The binder covers a patch on a DUF3168 domain-containing protein from a Nitrososphaeria archaeon, where a helix lies beside a strand and charged side chains border hydrophobic ones. It is a nanobody of 126 residues that reaches this surface mainly through CDR2 and CDR3.

Target sequence: MIELAQVVEDLLGELEGATGVSVRVGWRSEHDAYPLITLLMLDAGVEWASLDSRRFIYRLRFQIDIWHFSAEECDRLATRITARLAEWAYSRGYMGFRVESMRDVPSEEVYRKTVEVGFSLIG

Starting binder: QVQLQESGGGLVQAGGSLRLSCAASERISSINAMGWFRQGPGKEREFAAAITREFGITYYADSVKGRFTISRDNDKNTVYLQMNSLKPDDTAVYYCAAMEEFIYRKYYDEDKYDYWGQGTQVTVSS

Every structure and outcome here is computed, and none comes from a laboratory measurement. Residues are numbered sequentially along each chain, not by an antibody scheme. All mutations are in the binder, and each mutant is built on and compared with the template, the best design so far.

## Mutant 1

Binder Tyr59 hydrogen-bonds to target Glu9, and binder Phe102 rests on target Leu12 and Val25. What does Tyr59His/Phe102Met do to predicted binding?

Prediction: It greatly impairs binding. No reliable complex emerges. Histidine may fall short of the glutamate, and methionine lacks a flat ring for packing, but either mutation could be responsible.

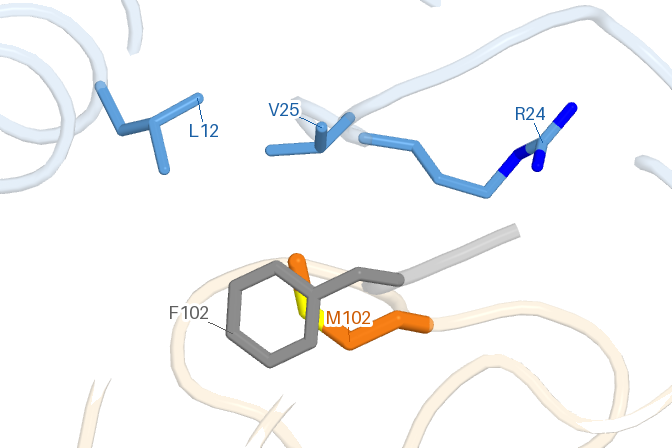
Phe102Met near target Leu12, Arg24 and Val25, with the old side chain gray, the new one orange and target residues blue. Here and below, any dashes link polar atoms that lie close in one sampled model; a bond that most other predictions lack is treated as absent in the text.

## Mutant 2

Tyr59Arg/Glu101Gln replaces the same partner of target Glu9, along with a glutamate that forms a salt bridge to target Arg24. How would it change the modelled interaction?

Prediction: It would weaken it severely. The binder's placement becomes uncertain. Neutral glutamine cannot keep the salt bridge, and arginine, though opposite in charge to target Glu9, may not pack as tyrosine does.

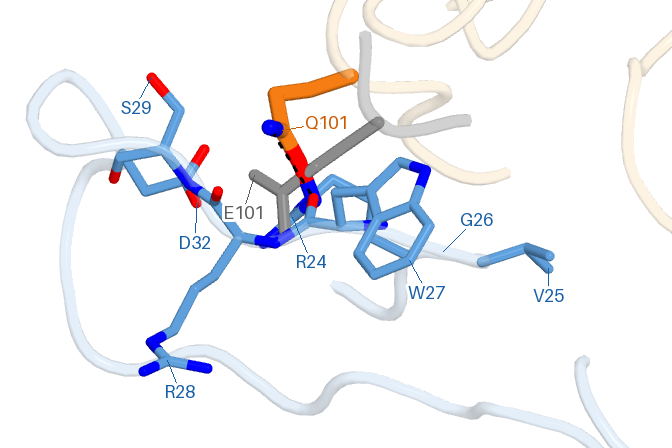
Glu101Gln beside target Arg24, Gly26 and Arg28.

## Mutant 3

Binder Phe102 touches target Leu12 and Val25, while binder Tyr104 lies across target Glu9, Leu12, Gly13, Glu16 and Val23. Gain, loss or no change from Phe102Tyr/Tyr104Leu?

Prediction: A large loss. There is no dependable binding mode. Leucine may cover the helix less well than a ring, and the added hydroxyl at binder position 102 may suit its hydrophobic surroundings poorly.

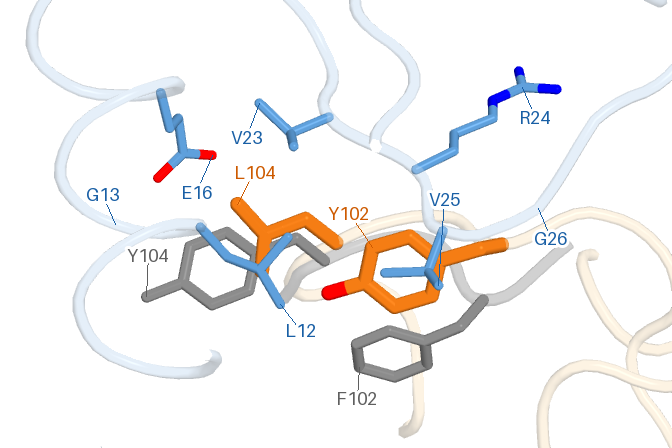
Phe102Tyr/Tyr104Leu laid onto the template's pose, near target Leu12, Gly13 and Val25.

## Mutant 4

Binder Glu101 pairs with target Arg24 and touches target Arg28, and binder Tyr104 covers the helix. Should Glu101Arg/Tyr104Gln go into the affinity-maturation round?

Prediction: No; it seems to undermine binding badly. The chains find no convincing fit, plausibly because a positive charge now faces two target arginines while the helix loses its aromatic cover.

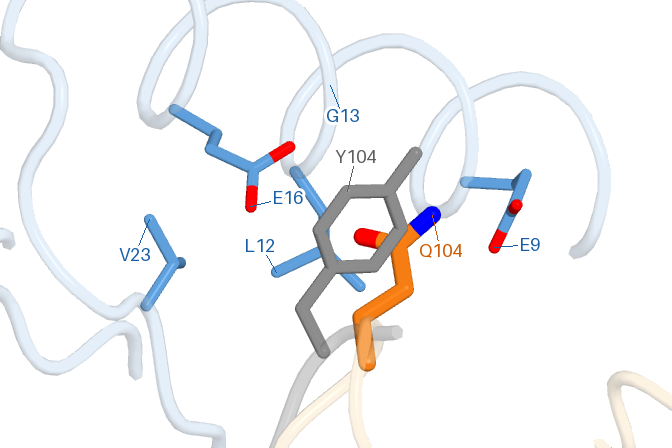
Tyr104Gln laid onto the template's pose, near target Glu9, Leu12, Gly13 and Glu16.

## Mutant 5

Phe55Ala/Glu101Tyr alters the ring nestled against target Leu4, Ala5, Val8 and Met41, and the acid paired with target Arg24. In which direction does predicted affinity shift?

Prediction: Downward; affinity likely drops steeply. The new contacts cannot be assigned. Alanine probably leaves the hydrophobic patch uncovered, and tyrosine offers the arginine no countercharge.

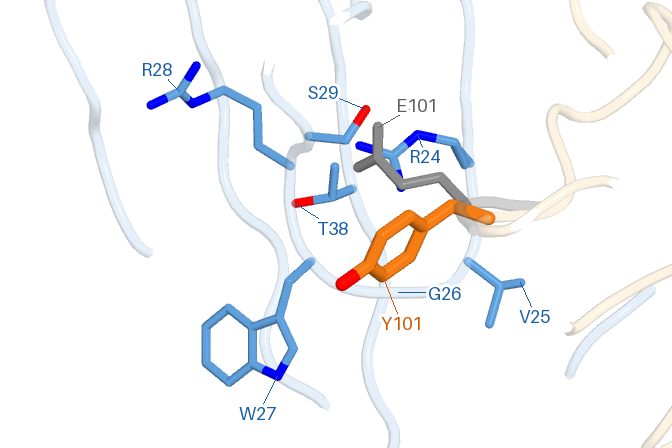
Glu101Tyr beside target Arg24, Gly26 and Arg28.

## Mutant 6

Binder Glu100 and Arg105 form salt bridges with target Arg28 and Glu16, respectively, and binder Phe102 meets target Leu12 and Val25. Would the binder be expected to bind better or worse after Glu100Ser/Phe102Leu/Arg105Asn?

Prediction: Much worse, apparently. No trustworthy arrangement remains. Two charge pairs and a ring disappear together, so their separate costs are unknown.

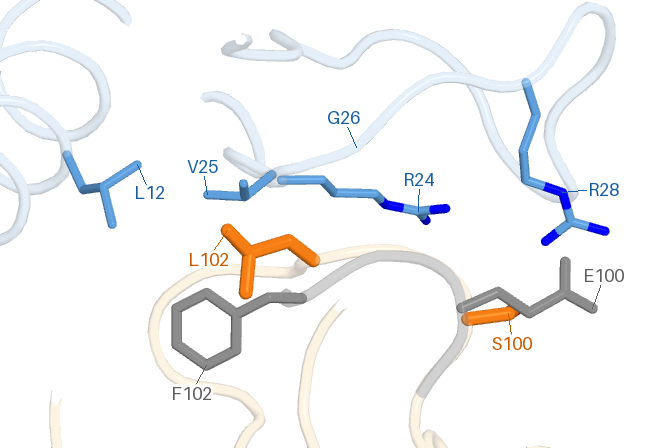
Glu100Ser/Phe102Leu laid onto the template's pose, near target Leu12, Val25 and Arg28.

## Mutant 7

Binder Met99 has no lasting target contact, whereas binder Phe102 and Tyr104 both touch target Leu12 and pair with the strand's backbone. What does Met99Ser/Phe102Tyr/Tyr104Ser do to predicted binding?

Prediction: It impairs binding. The binder sits differently: its Tyr102 touches target Leu12 and Val23 and hydrogen-bonds with target Glu16 and Val23, while its Ser104 hydrogen-bonds to target Asp10. The new tyrosine seems to take over part of the lost one's role without fully compensating.

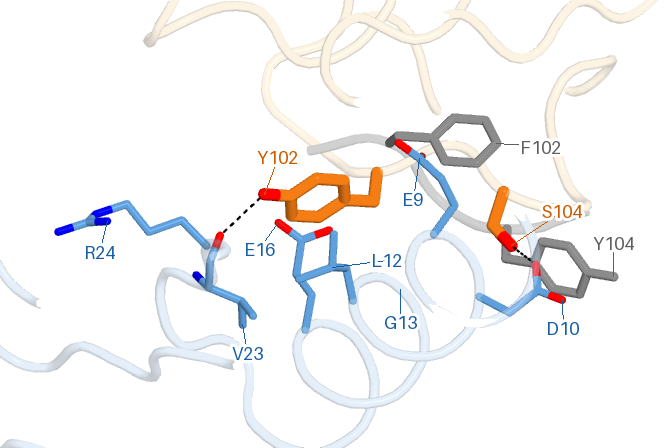
Phe102Tyr/Tyr104Ser with the template laid onto the mutant's pose, near target Asp10, Leu12, Glu16 and Val23.

## Mutant 8

Neither Ala33 in the binder's CDR1 nor Tyr108 in its CDR3 touches the target consistently. How would Ala33Leu/Tyr108Lys change the modelled interaction?

Prediction: It would strengthen it, and this mutant becomes the template. The new residues also lack steady target contacts, so contacts do not explain the gain. An effect on loop shape is one possibility.

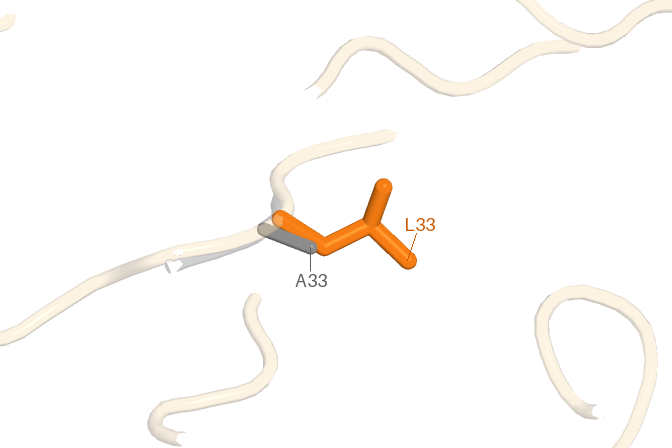
Ala33Leu, with no target residue near enough to draw.

## Mutant 9

Binder Phe55 covers the patch around target Leu4 and Met41. Binder Tyr104 lies on the helix and, in this template, also hydrogen-bonds to target Glu9. Gain, loss or no change from Phe55Trp/Tyr104Ser?

Prediction: A heavy loss. The binder has no clear seat. Serine gives up a broad packing surface, and tryptophan may crowd the patch, though the pair does not separate these effects.

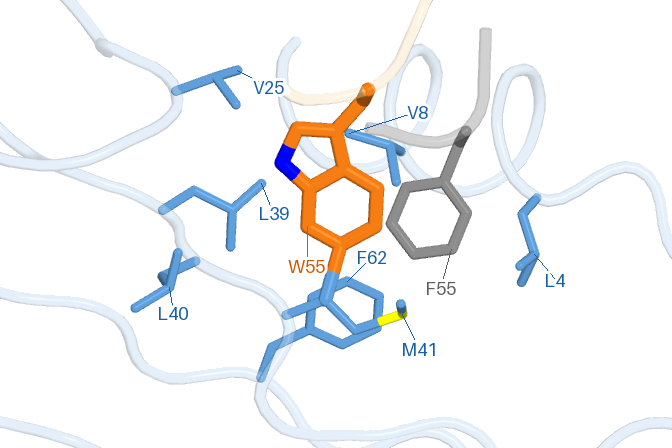
Phe55Trp among target Leu4, Val8, Val25 and Met41.

## Mutant 10

Binder Ile57 leans on target Ala5, Val8 and Glu9, and binder Phe102 on target Val25. Should Ile57Ser/Phe102Ile go into the affinity-maturation round?

Prediction: No; it seems to undermine binding sharply. The complex is poorly defined. Small, polar serine probably sacrifices helix packing, and branched isoleucine may not fill the space of a ring.

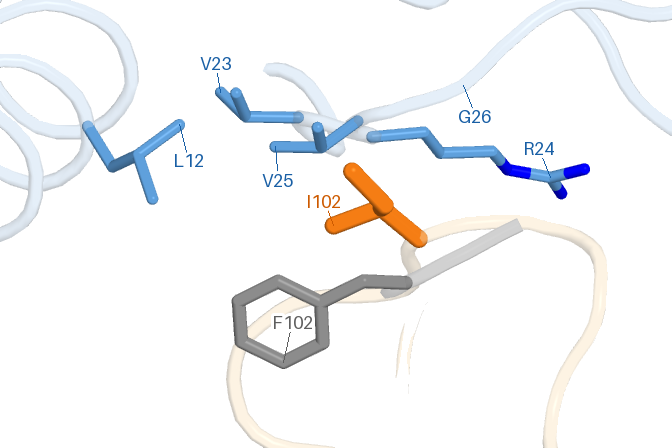
Phe102Ile laid onto the template's pose, near target Leu12 and Val25.

## Mutant 11

Binder Phe102 packs and pairs backbones with target Val25, while binder Ile103 touches only target Arg24. In which direction does Phe102Trp/Ile103Tyr shift predicted affinity?

Prediction: Upward; affinity likely rises, and both mutations join the template. Binder Trp102 rests on target Leu12, giving up the Val25 contacts. Binder Tyr103 keeps target Arg24, reaches target Leu36 and hydrogen-bonds to target Asp32.

Elsewhere, binder Glu54 and Phe55 now touch target Val25, and binder Glu101 loses its packing on target Arg24 but gains a hydrogen bond to target Ser29. Tyrosine's longer reach and polar tip plausibly extend the interface, although neither mutation is tested alone.

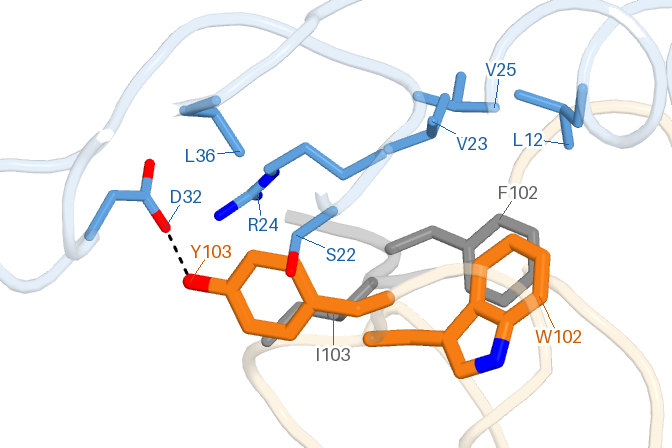
Phe102Trp/Ile103Tyr beside target Leu12, Arg24, Asp32 and Leu36.

## Mutant 12

Met99 and Asp109 lie in the binder's CDR3 without persistent target contacts. What does Met99Gln/Asp109Arg do to predicted binding?

Prediction: It impairs binding. Neither replacement engages the target steadily, so the contacts leave this decline unexplained.

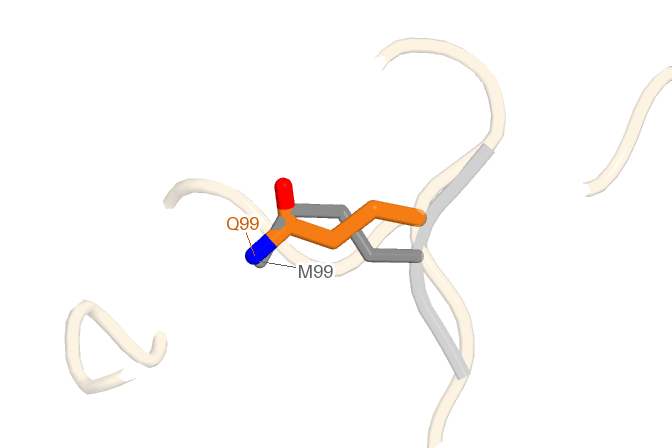
Met99Gln, with no target residue within drawing range.

## Mutant 13

Binder Gly56 grazes target Ala5, binder Ile57 lies along the helix, and binder Tyr103 meets target Arg24, Asp32 and Leu36. How would Gly56Arg/Ile57Leu/Tyr103Leu change the modelled interaction?

Prediction: It would weaken it drastically. No credible docking results. Leucine cannot supply tyrosine's hydrogen bond, and a bulky arginine next to a reshaped side chain may disturb CDR2.

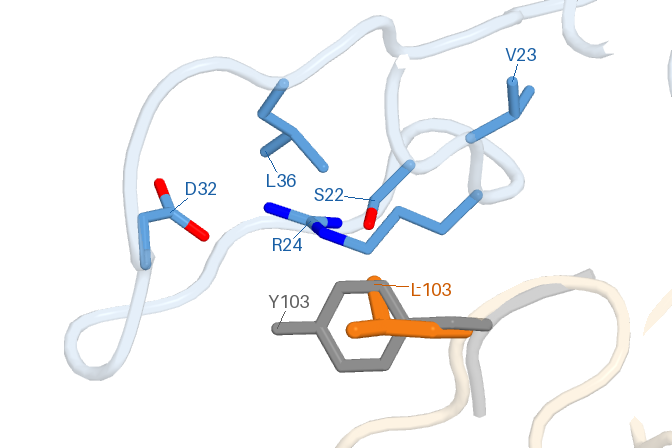
Tyr103Leu near target Arg24, Asp32 and Leu36.

## Mutant 14

Binder Ile57 contacts target Ala5, Val8 and Glu9, and binder Trp102 covers target Leu12. Gain, loss or no change from Ile57His/Trp102His?

Prediction: A large loss. The binder's position is unresolved. Histidine may be too polar for one or both of these mostly hydrophobic sites, despite its aromatic ring.

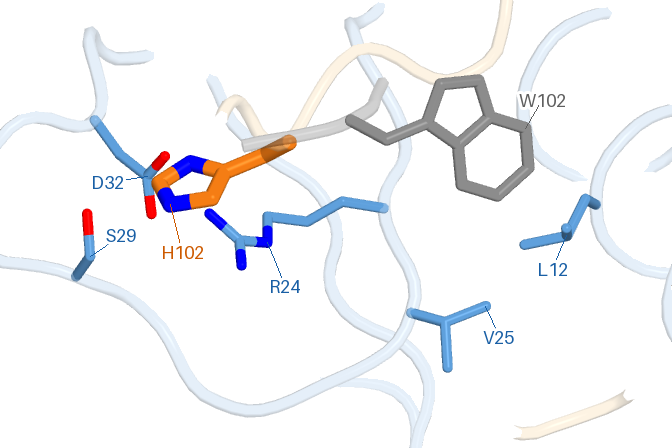
Trp102His laid onto the template's pose, near target Leu12 and Val25.

## Mutant 15

Binder Glu54 touches target Val25, binder Phe55 fits against target Leu4, Val8, Val25 and Met41, and binder Ile57 adjoins the helix. Should Glu54Met/Phe55Trp/Ile57Met go into the affinity-maturation round?

Prediction: No; it seems to undermine binding severely. No reliable interface forms. All three replacements are hydrophobic, which suggests that CDR2 needs a particular shape as well as nonpolar surface.

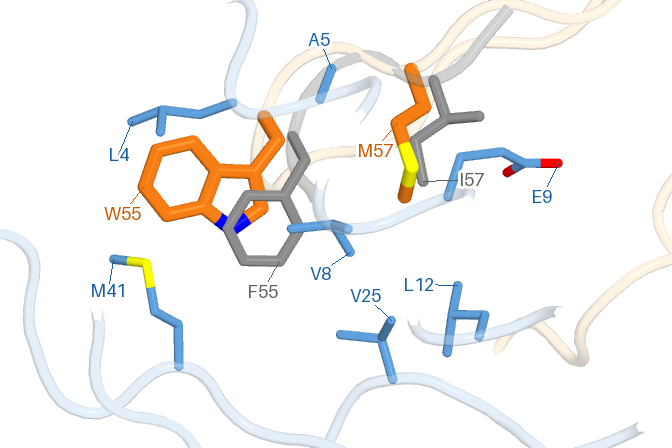
Phe55Trp/Ile57Met beside target Leu4, Ala5, Val8 and Met41.

## Mutant 16

Glu54Leu/Phe55Leu changes two neighbours of target Val25, including the ring that reaches target Leu4, Val8 and Met41. In which direction does predicted affinity shift?

Prediction: Downward; affinity likely falls a long way. The binding geometry is uncertain. Leucine may be too small to replace the ring, and losing the glutamate could also matter.

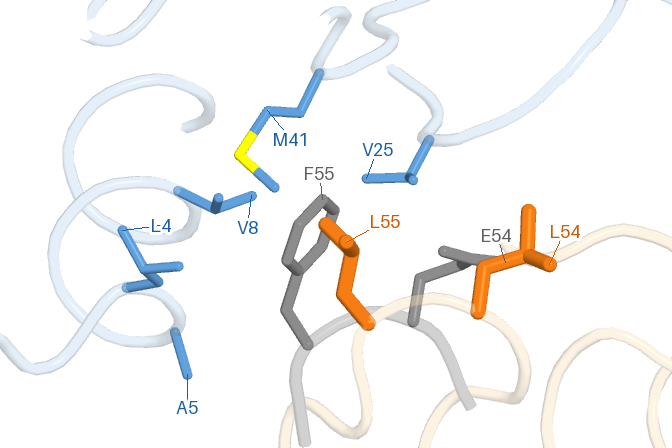
Glu54Leu/Phe55Leu near target Leu4, Val8, Val25 and Met41.

## Mutant 17

Ser30 in the binder's CDR1 and Asp109 and Lys112 in its CDR3 make no sustained target contact. Would the binder be expected to bind better or worse after Ser30Arg/Asp109Arg/Lys112Glu?

Prediction: Better, and all three mutations are kept. None gains a steady contact, so the cause is unclear. Asp109Arg also appears in the weaker mutant 12, a reminder that a group's outcome says little about any one member.

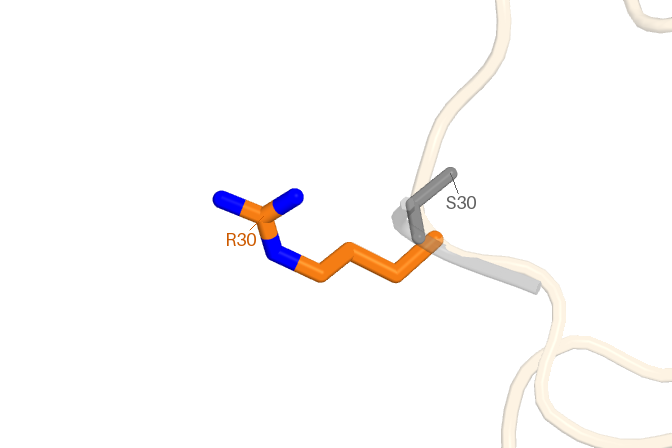
Ser30Arg, with no target residue close enough to show.

## What the target wants

Mutant 17 is the best design overall, with a confidently modelled interface and far better predicted binding than the start. It carries Ser30Arg/Ala33Leu/Phe102Trp/Ile103Tyr/Tyr108Lys/Asp109Arg/Lys112Glu.

Final binder: QVQLQESGGGLVQAGGSLRLSCAASERISRINLMGWFRQGPGKEREFAAAITREFGITYYADSVKGRFTISRDNDKNTVYLQMNSLKPDDTAVYYCAAMEEWYYRKYKREDEYDYWGQGTQVTVSS

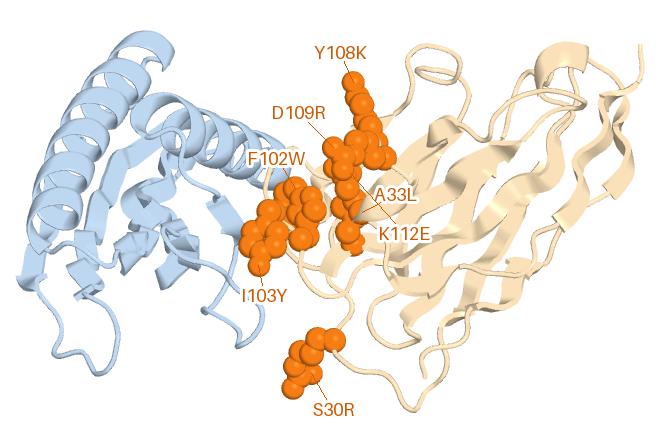
The final complex, with the target pale blue, the binder pale orange and side chains that differ from the start as orange spheres.

Because every mutant combines mutations, preferences at single positions are inferences. In the binder's CDR2, the predictions favor keeping Phe55 on the hydrophobic patch of target Leu4, Val8, Val25 and Met41, branched Ile57 against the helix, and Tyr59 as a hydrogen-bond partner for target Glu9.

In CDR3, they favor three aromatic residues flanked by charges. Binder Trp102 covers target Leu12, binder Tyr103 reaches target Asp32 and Leu36, and binder Tyr104 spans the helix while pairing backbones with target Val23. On either side, acidic Glu101 and basic Arg105 of the binder complement target Arg24 and Glu16.

The predictions disfavor combinations that shrink these rings, put polar groups on the hydrophobic patches, remove the salt bridges or reshape CDR2. They favor preserving this core while exploring nearby loop positions outside the interface, where changes can help or hurt for reasons the contacts do not reveal.